# Side-chain edits to a minibinder against a LysR family regulator

A lone tyrosine stands among the glutamates of a helical surface on the target, a LysR family transcriptional regulator from Bacillota. The sequence used here may represent only one of its domains.

Target sequence: MKVGFKIWLEDDRGNPLVGEGLEQLLEAVAETGSINKAAEQLQMSYRTAWARIRKAEKRLGCLLVSKQVGGAGGGGSRLTKEGYQLLEAFEEFHRAAEEEIGRLFQEYFPHPSQPQD

Starting minibinder, 92 residues: SENEELARRKLSREEAREALAVAVEAVRARRPDMSDEEIEALARELREAIDRLPFPGGQSVASIRKGMREVARKFDAPEVLHFFKVAVRRMR

The two are predicted to dock like this:
């Protein structure tokens, strides 16, 4: 048996700000170089993907995605430094939380045994 | 999730160096503002950071990326951490 959980960051009013959905979208943009292709991978419209990114940027006060003009990878979109920093910070935070929650889980739901092999 | 499973995956020193090489090339392709000298310095310092890790029994992807963080910050290249993860994913 193991523990699962979800984690997200909220603004001061309790609205979701950074979570798994935004993380997945930014990762897809980073990998594909295109908001449109990222949206296709996540089965959402280009407009929805764009709106989610813009909303997060407005709430965070920084750009997460910028236009890439004439770069070696072709035209389209790339993450900003802030975009990559956000991805790393959220992933690391989730991992640290997983470790602590795992310790609490063992305390309240001790395993009957470990695999012998 | 797949990211969580990937983070726990253990790599040998050689596997880490291979994934690092791929990640550095991804940075080169996406950072025309970085000179060849800066890219080579980034690569060298990241290899040194990886080589300092205790590899008996392998090192998790999460642990290796943590060891790379200070170098990535120094070179203003946070994307190398992401591309390292991508490179490992493709080694499956």
């Amino acid at each position: 048996m193991k523990v699962g959980f979800k984690i997200w960051l909220e603004d001061d009013r309790g609205n979701p700000l950074v979570g798994e959905g935004l993380e997945q979208l930014l990762e897809a943009v980073a990998e594909t170089g295109s908001i449109n292709k990222a949206a296709e991978q996540l089965q959402m419209s280009y407009r929805t993907a764009w709106a989610r990114i813009r909303k997060a940027e407005k709430r965070l006060g920084c750009l997460l995605v910028s236009k890439q003009v004439g770069g070696a990878g072709g035209g389209g979109s790339r993450l900003t430094k802030e975009g990559y920093q956000l991805l790393e910070a959220f992933e690391e935070f989730h991992r640290a939380a997983e470790e602590e929650i795992g310790r609490l889980f063992q305390e309240y739901f001790p395993h009957p045994s470990q695999p012998q092999d | 999730s797949e990211n969580e499973e990937l983070a726990r995956r253990k790599l040998s020193r050689e596997e880490a160096r291979e994934a690092l090489a791929v990640a550095v090339e991804a940075v080169r392709a996406r950072r025309p503002d970085m000179s060849d000298e800066e890219i080579e310095a980034l690569a060298r310092e990241l290899r040194e950071a990886i080589d300092r890790l205790p590899f008996p029994g392998g090192q998790s992807v999460a642990s290796i990326r943590k060891g790379m963080r200070e170098v990535a910050r120094k070179f203003d290249a946070p994307e190398v951490l992401h591309f390292f993860k991508v490179a490992v994913r493709r080694m499956r």

All structures and effects on binding are computational estimates that await testing at the bench.

In the starting design, the binder's helix 5 lays Pro78, Glu79 and His82 against the tyrosine, target Tyr84, while Lys85 and Arg89 pair with target glutamates. Helix 4 meets target Glu91, Glu92 and Arg95, and helix 1 reaches target Glu27, His94 and Glu98. Each mutant is made from, and compared with, the best design so far, called the incumbent. Residues belong to the binder unless marked as the target's.

## Glu4→Ser

The edit Glu4→Ser in helix 1 makes the design more likely to bind, by the model. Glu4 hydrogen-bonds to target His94 but lies near the like charge of target Glu98. Serine instead forms a hydrogen bond with that glutamate, so the gain plausibly comes from turning a repulsion into an attraction. Elsewhere, His82 leaves target Ala30 and hydrogen-bonds to target Glu31. Ser4 is carried forward.

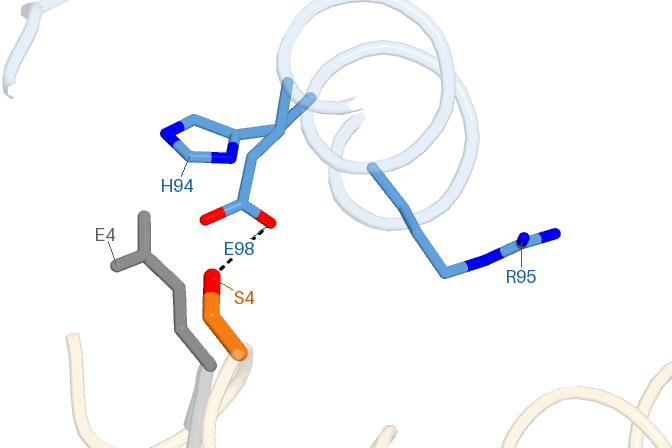
Glu4→Ser beside target His94, Arg95 and Glu98, with the old side chain gray, the new one orange and target residues blue. These views use one predicted model apiece and draw its polar contacts as dashes; only those that persist from model to model count as bonds in the text.

## Ala62→Val and Asp76→Lys

With Ala62→Val in helix 4 and Asp76→Lys in the following loop, the model finds binding less likely. Valine rests on target Arg95 as alanine does, but Lys76 gives up the aspartate's salt bridge to target Lys81 and finds no lasting partner. Asn3 also loses its hydrogen bond to target Glu27. Either edit could be responsible, and neither is kept.

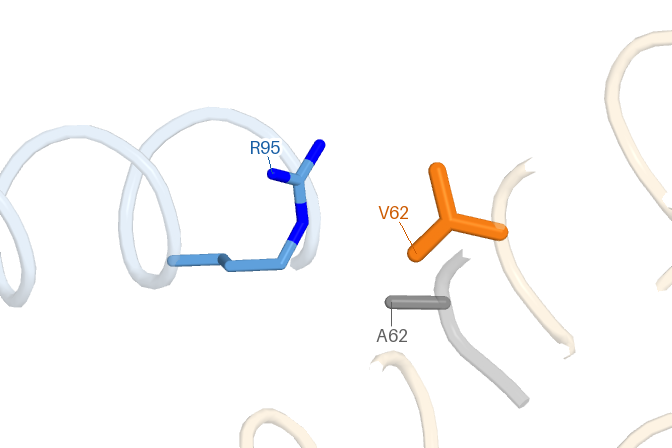
Ala62→Val beside target Arg95.

## Ala7→Gln

Ala7→Gln, in helix 1, lowers the predicted likelihood of binding. Alanine only grazes target Arg95, whereas the longer glutamine lies against it. However, the hydrogen bonds from Asn3 to target Glu27 and from His82 to target Glu31 disappear, suggesting that the added bulk disturbs the fit elsewhere. The incumbent retains Ala7.

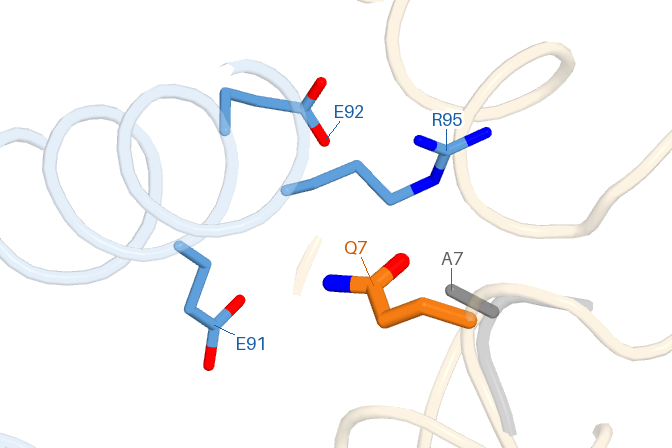
Ala7→Gln with target Glu91, Glu92 and Arg95.

## His82→Trp and Phe83→His

The helix 5 mutant carrying His82→Trp and Phe83→His is about as likely to bind as the incumbent, by the model. Tryptophan forfeits the histidine's hydrogen bond to target Glu31 but spreads across target Ala30, Glu31, Tyr84 and Leu87. Next door, Phe83 covers target Ala30 and Tyr84, while histidine scarcely reaches the tyrosine. Packing gained at one position may offset packing lost at the other. Neither edit is adopted.

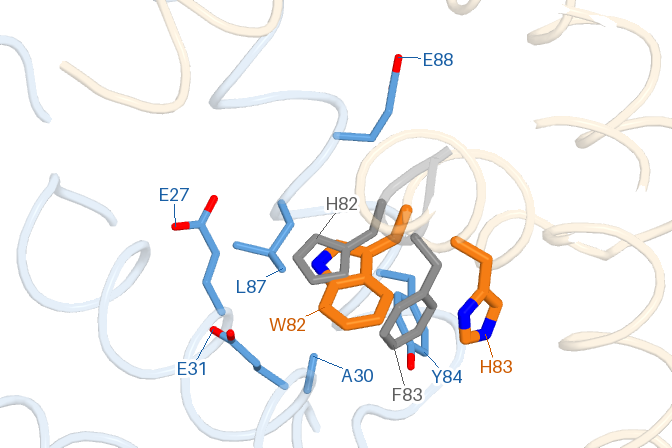
His82→Trp and Phe83→His among target Glu27, Ala30, Glu31, Tyr84, Leu87 and Glu88.

## Lys85→Arg

Lys85→Arg in helix 5 leaves the design far less likely to bind in the model. Both side chains form salt bridges with target Glu27 and Glu91, so the local contacts do not explain the drop. Nearby, His82 trades its hydrogen bond to target Glu31 for contact with target Ala30, and Phe83 parts from target Tyr84. The broader guanidinium group may shift how the helix sits. Lys85 stays.

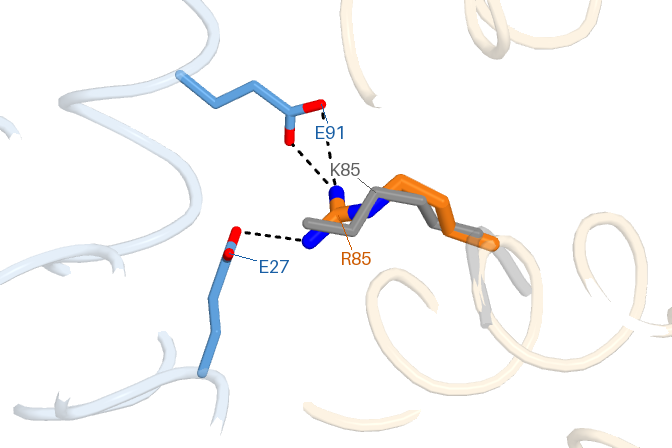
Lys85→Arg with target Glu27 and Glu91.

## Ser63→Glu and Phe83→Trp

Combining Ser63→Glu in helix 4 with Phe83→Trp in helix 5 makes binding far more likely, according to the model. Ser63 has no stable partner, and Glu63 only brushes target Arg95, although their charges are complementary. Trp83 keeps the phenylalanine's contact with target Ala30, extends to target Glu31 and hydrogen-bonds to target Tyr84. The indole's larger face and NH donor offer an attractive explanation, but the edits are not tested apart. Both enter the incumbent.

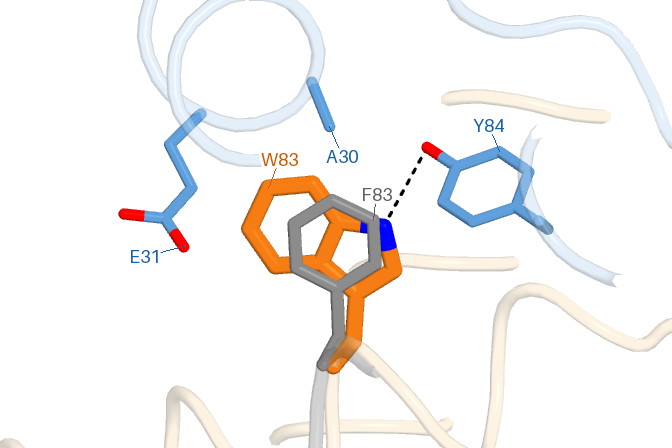
Phe83→Trp with target Ala30, Glu31 and Tyr84.

## Asn3→Tyr

The predicted chance of binding hardly moves with Asn3→Tyr in helix 1. Asparagine hydrogen-bonds to target Glu23 and Glu27. Tyrosine instead lies along target Glu91, Glu92 and Arg95, with a hydrogen bond to target Glu92, and Arg65 switches a salt bridge from target Glu88 to Glu92. One arrangement appears to substitute for the other, and Asn3 remains.

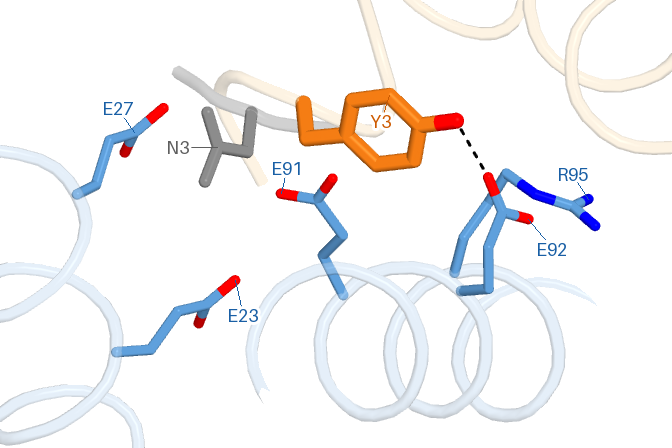
Asn3→Tyr with target Glu23, Glu27, Glu91, Glu92 and Arg95.

## Glu79→Trp

Glu79→Trp, early in helix 5, gives a mutant that the model rates about level with the incumbent. Glutamate already leans on target Tyr84, and tryptophan preserves this contact while adding target Lys81. The extra aromatic surface seems to bring little here, and the edit is set aside.

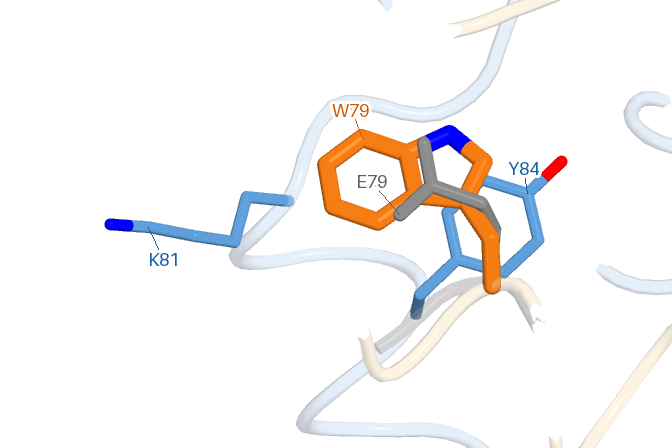
Glu79→Trp beside target Lys81 and Tyr84.

## Ser4→Glu and His82→Trp

Together, Ser4→Glu and His82→Trp make the design less likely to bind, by the model. Restoring Glu4 replaces the hydrogen bond to target Glu98 with a close approach of like charges. Trp82 adds target Ala30 but lacks the hydrogen bond to target Glu31, and Trp83 and Val86 lose their packing against that glutamate. Renewed repulsion would agree with the first mutant, though crowding between adjacent tryptophans could also contribute. The incumbent stands.

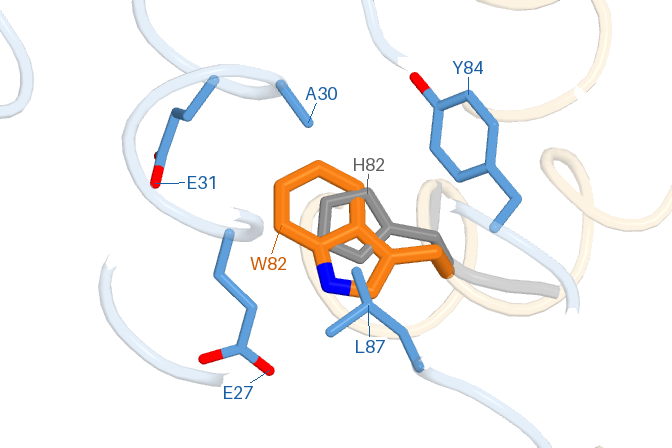
His82→Trp with target Glu27, Ala30, Glu31, Tyr84 and Leu87.

## Ala62→Arg

Binding becomes less likely in the model when helix 4 carries Ala62→Arg. Both residues lie against target Arg95, but arginine brings its own positive charge close to the target's. With no other contact changing, repulsion is the simplest inference: even a largely acidic surface has spots that disfavor a cation. Ala62 is retained.

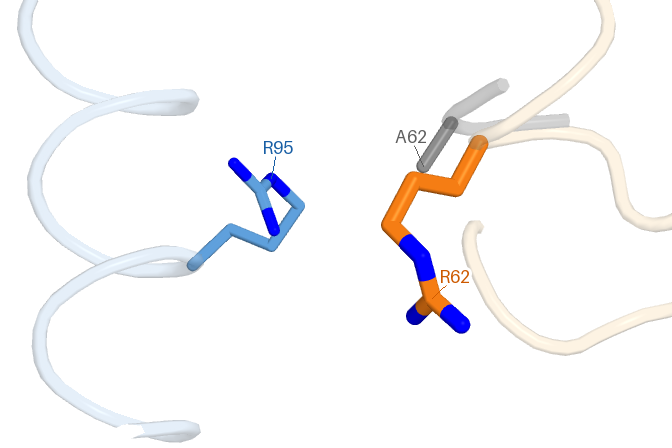
Ala62→Arg beside target Arg95.

## Asp76→Gly

The loop edit Asp76→Gly has essentially no effect on the modelled likelihood of binding. Aspartate packs against target Lys81 and forms a salt bridge with it, whereas glycine makes only glancing contact. Trp83 also loses its hydrogen bond to target Tyr84. Neither interaction seems indispensable, so the earlier decline with Val62 and Lys76 probably involves more than a missing bridge. Glycine is not adopted.

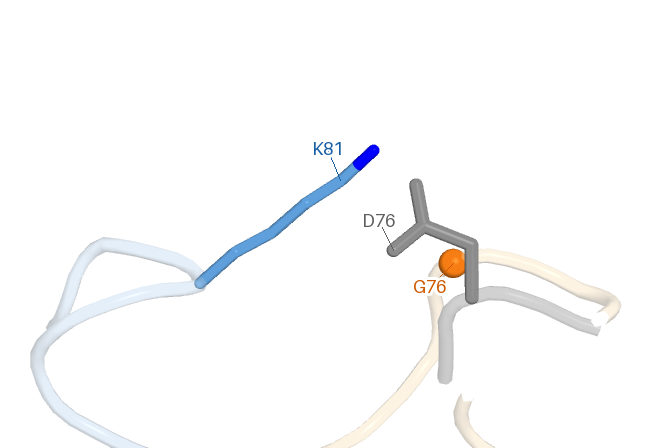
Asp76→Gly beside target Lys81.

## Asn3→Arg

By the model, the Asn3→Arg mutant is less likely to bind. The hydrogen bonds to target Glu23 and Glu27 give way to a salt bridge with target Glu23 and packing against target His94. Since tyrosine loses the same hydrogen bonds without penalty, the contacts leave this result unexplained. The incumbent keeps Asn3.

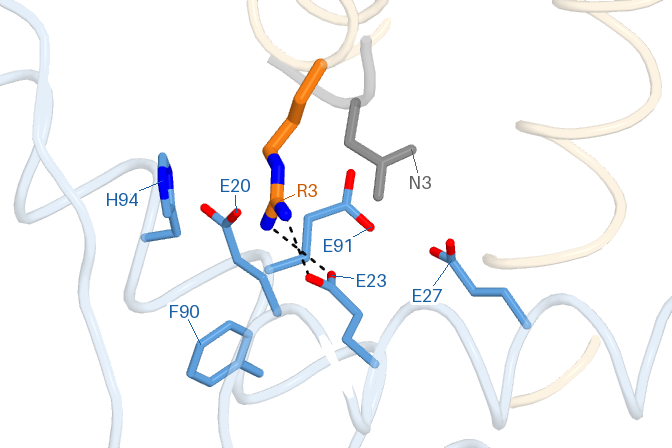
Asn3→Arg with target Glu20, Glu23, Glu27, Phe90, Glu91 and His94.

## His82→Phe

His82→Phe in helix 5 raises the computed likelihood of binding. Phenylalanine cannot keep the hydrogen bond to target Glu31, but it preserves packing with target Glu27, Glu31 and Tyr84 and adds target Ala30 and Leu87. Arg90 also gains a salt bridge to target Glu31. A nonpolar ring probably suits this small hydrophobic patch better than imidazole does. Tryptophan can reach the patch too, but its own effect is obscured by companion edits. Phe82 joins the incumbent.

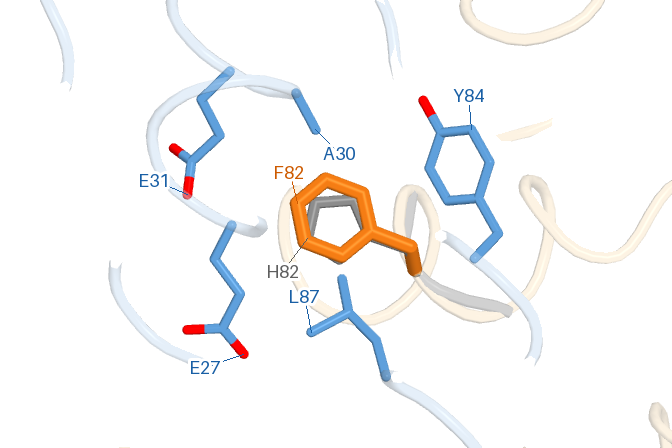
His82→Phe among target Glu27, Ala30, Glu31, Tyr84 and Leu87.

## Arg89→Val and Arg90→Ala

Arg89→Val and Arg90→Ala, at the end of helix 5, yield a design that the model considers far less likely to bind. Each arginine forms a salt bridge with target Glu31, and neither short replacement holds on to the target. Trp83 also loses its packing against that glutamate and its hydrogen bond to target Tyr84. The arginines may both supply charge and steady the aromatic contacts, though their separate shares are unknown. Both are retained.

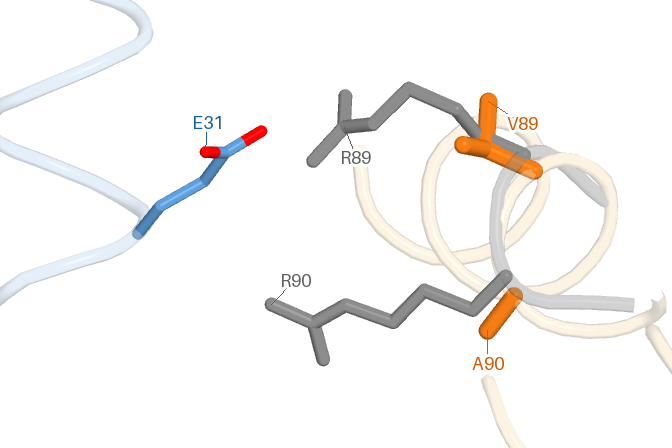
Arg89→Val and Arg90→Ala with target Glu31.

## Glu70→Lys

After Glu70→Lys in helix 4, binding is predicted to be about as likely as before. Neither side chain engages the target persistently, which suggests that extra positive charge does little without a partner in reach. Glu70 stays.

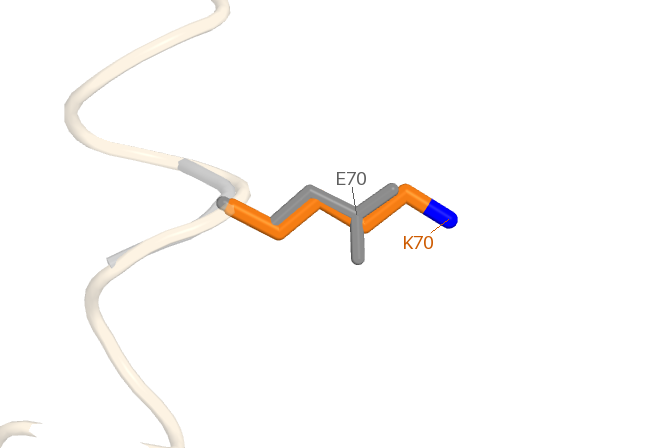
Glu70→Lys, with no target residue near enough to be drawn.

## Arg69→Lys

The model sees little difference in the chance of binding with Arg69→Lys in helix 4. Arginine bridges to target Glu88 and Glu92, while lysine keeps the salt bridge and packing with the latter only. That remaining pairing may be sufficient, and the incumbent is unchanged.

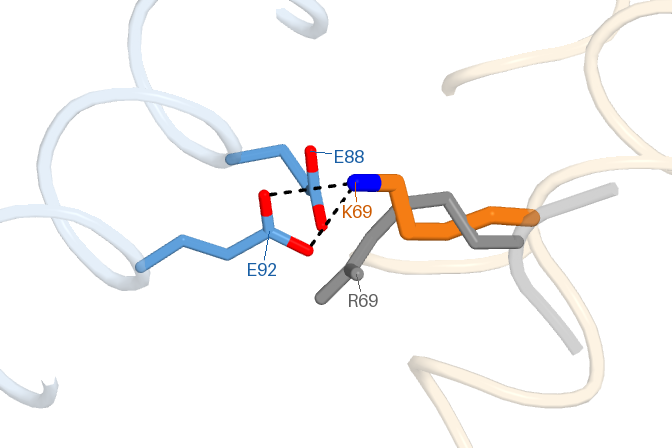
Arg69→Lys with target Glu88 and Glu92.

## Asp76→Gly

Made in the incumbent that now carries Phe82, Asp76→Gly again leaves the predicted likelihood of binding about the same. The salt bridge to target Lys81 dwindles to a faint touch, this time with no changes elsewhere. This supports the inference that the bridge contributes little. Asp76 remains in place.

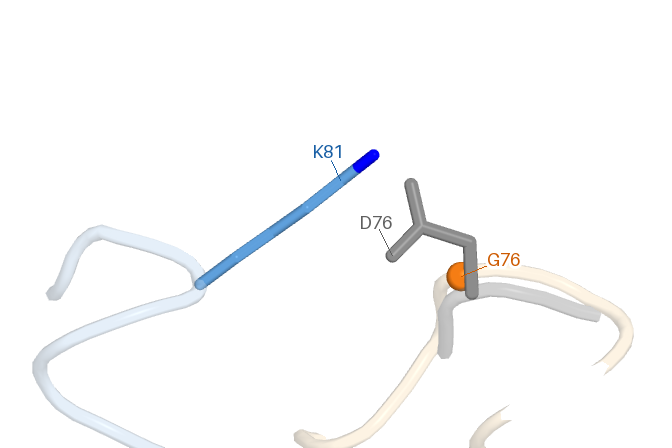
Asp76→Gly with target Lys81.

## Ser12→Thr

Ser12→Thr, in the loop after helix 1, makes binding neither appreciably more nor less likely, by the model. Neither residue has a lasting contact with the target. Arg65 loses its salt bridge to target Glu88, apparently at little cost. The edit is not kept.

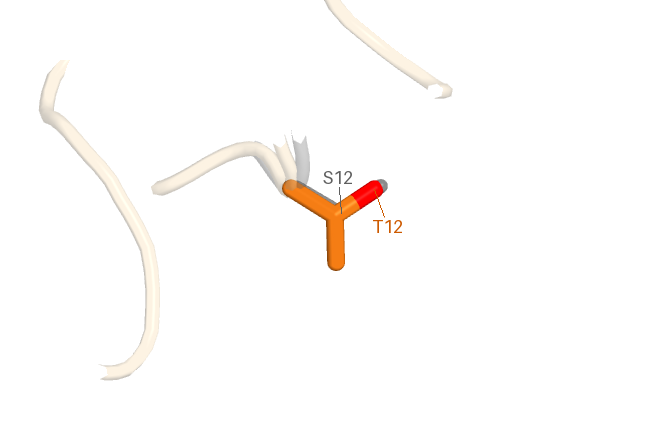
Ser12→Thr, with no target residue within drawing distance.

## The final design and what the target favors

The best design overall carries Glu4→Ser, Ser63→Glu, His82→Phe and Phe83→Trp. By the model, it is far more likely to bind than the starting design, and its interface is predicted with confidence.

Final sequence: SENSELARRKLSREEAREALAVAVEAVRARRPDMSDEEIEALARELREAIDRLPFPGGQSVAEIRKGMREVARKFDAPEVLFWFKVAVRRMR

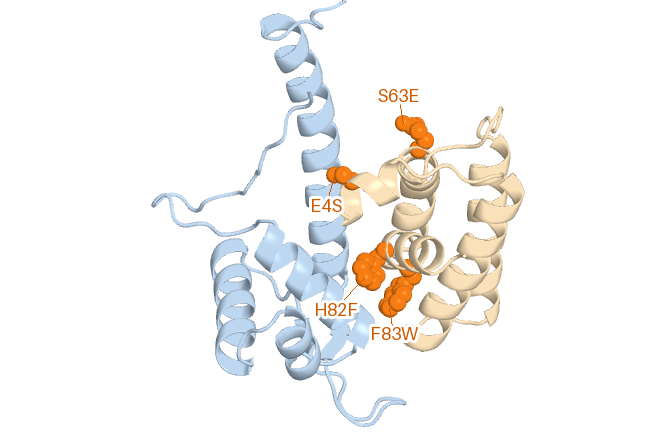
The final complex, with the target pale blue, the binder pale orange and the side chains that differ from the start as orange spheres.

The predictions favor an interface centered on helix 5, with aromatic side chains over target Ala30, Tyr84 and Leu87. Phenylalanine suits binder position 82, and tryptophan appears to suit 83, although its benefit is seen only together with Glu63. Positive side chains meet the surrounding acids: lysine at 85 pairs with target Glu27 and Glu91, and arginines at 89 and 90 pair with target Glu31. Arginine at 85 and the joint removal of Arg89 and Arg90 each carry a large predicted cost.

Beyond this helix, the predictions favor small, uncharged residues, with serine at 4 near target Glu98 and alanines at 7 and 62 near target Arg95. Like charges at 4 and 62 are best avoided. Position 3 accepts asparagine or tyrosine but fares worse with arginine, and position 69 takes either arginine or lysine. Glycine at 76, tryptophan at 79 and the edits away from the interface at 12 and 70 make little predicted difference.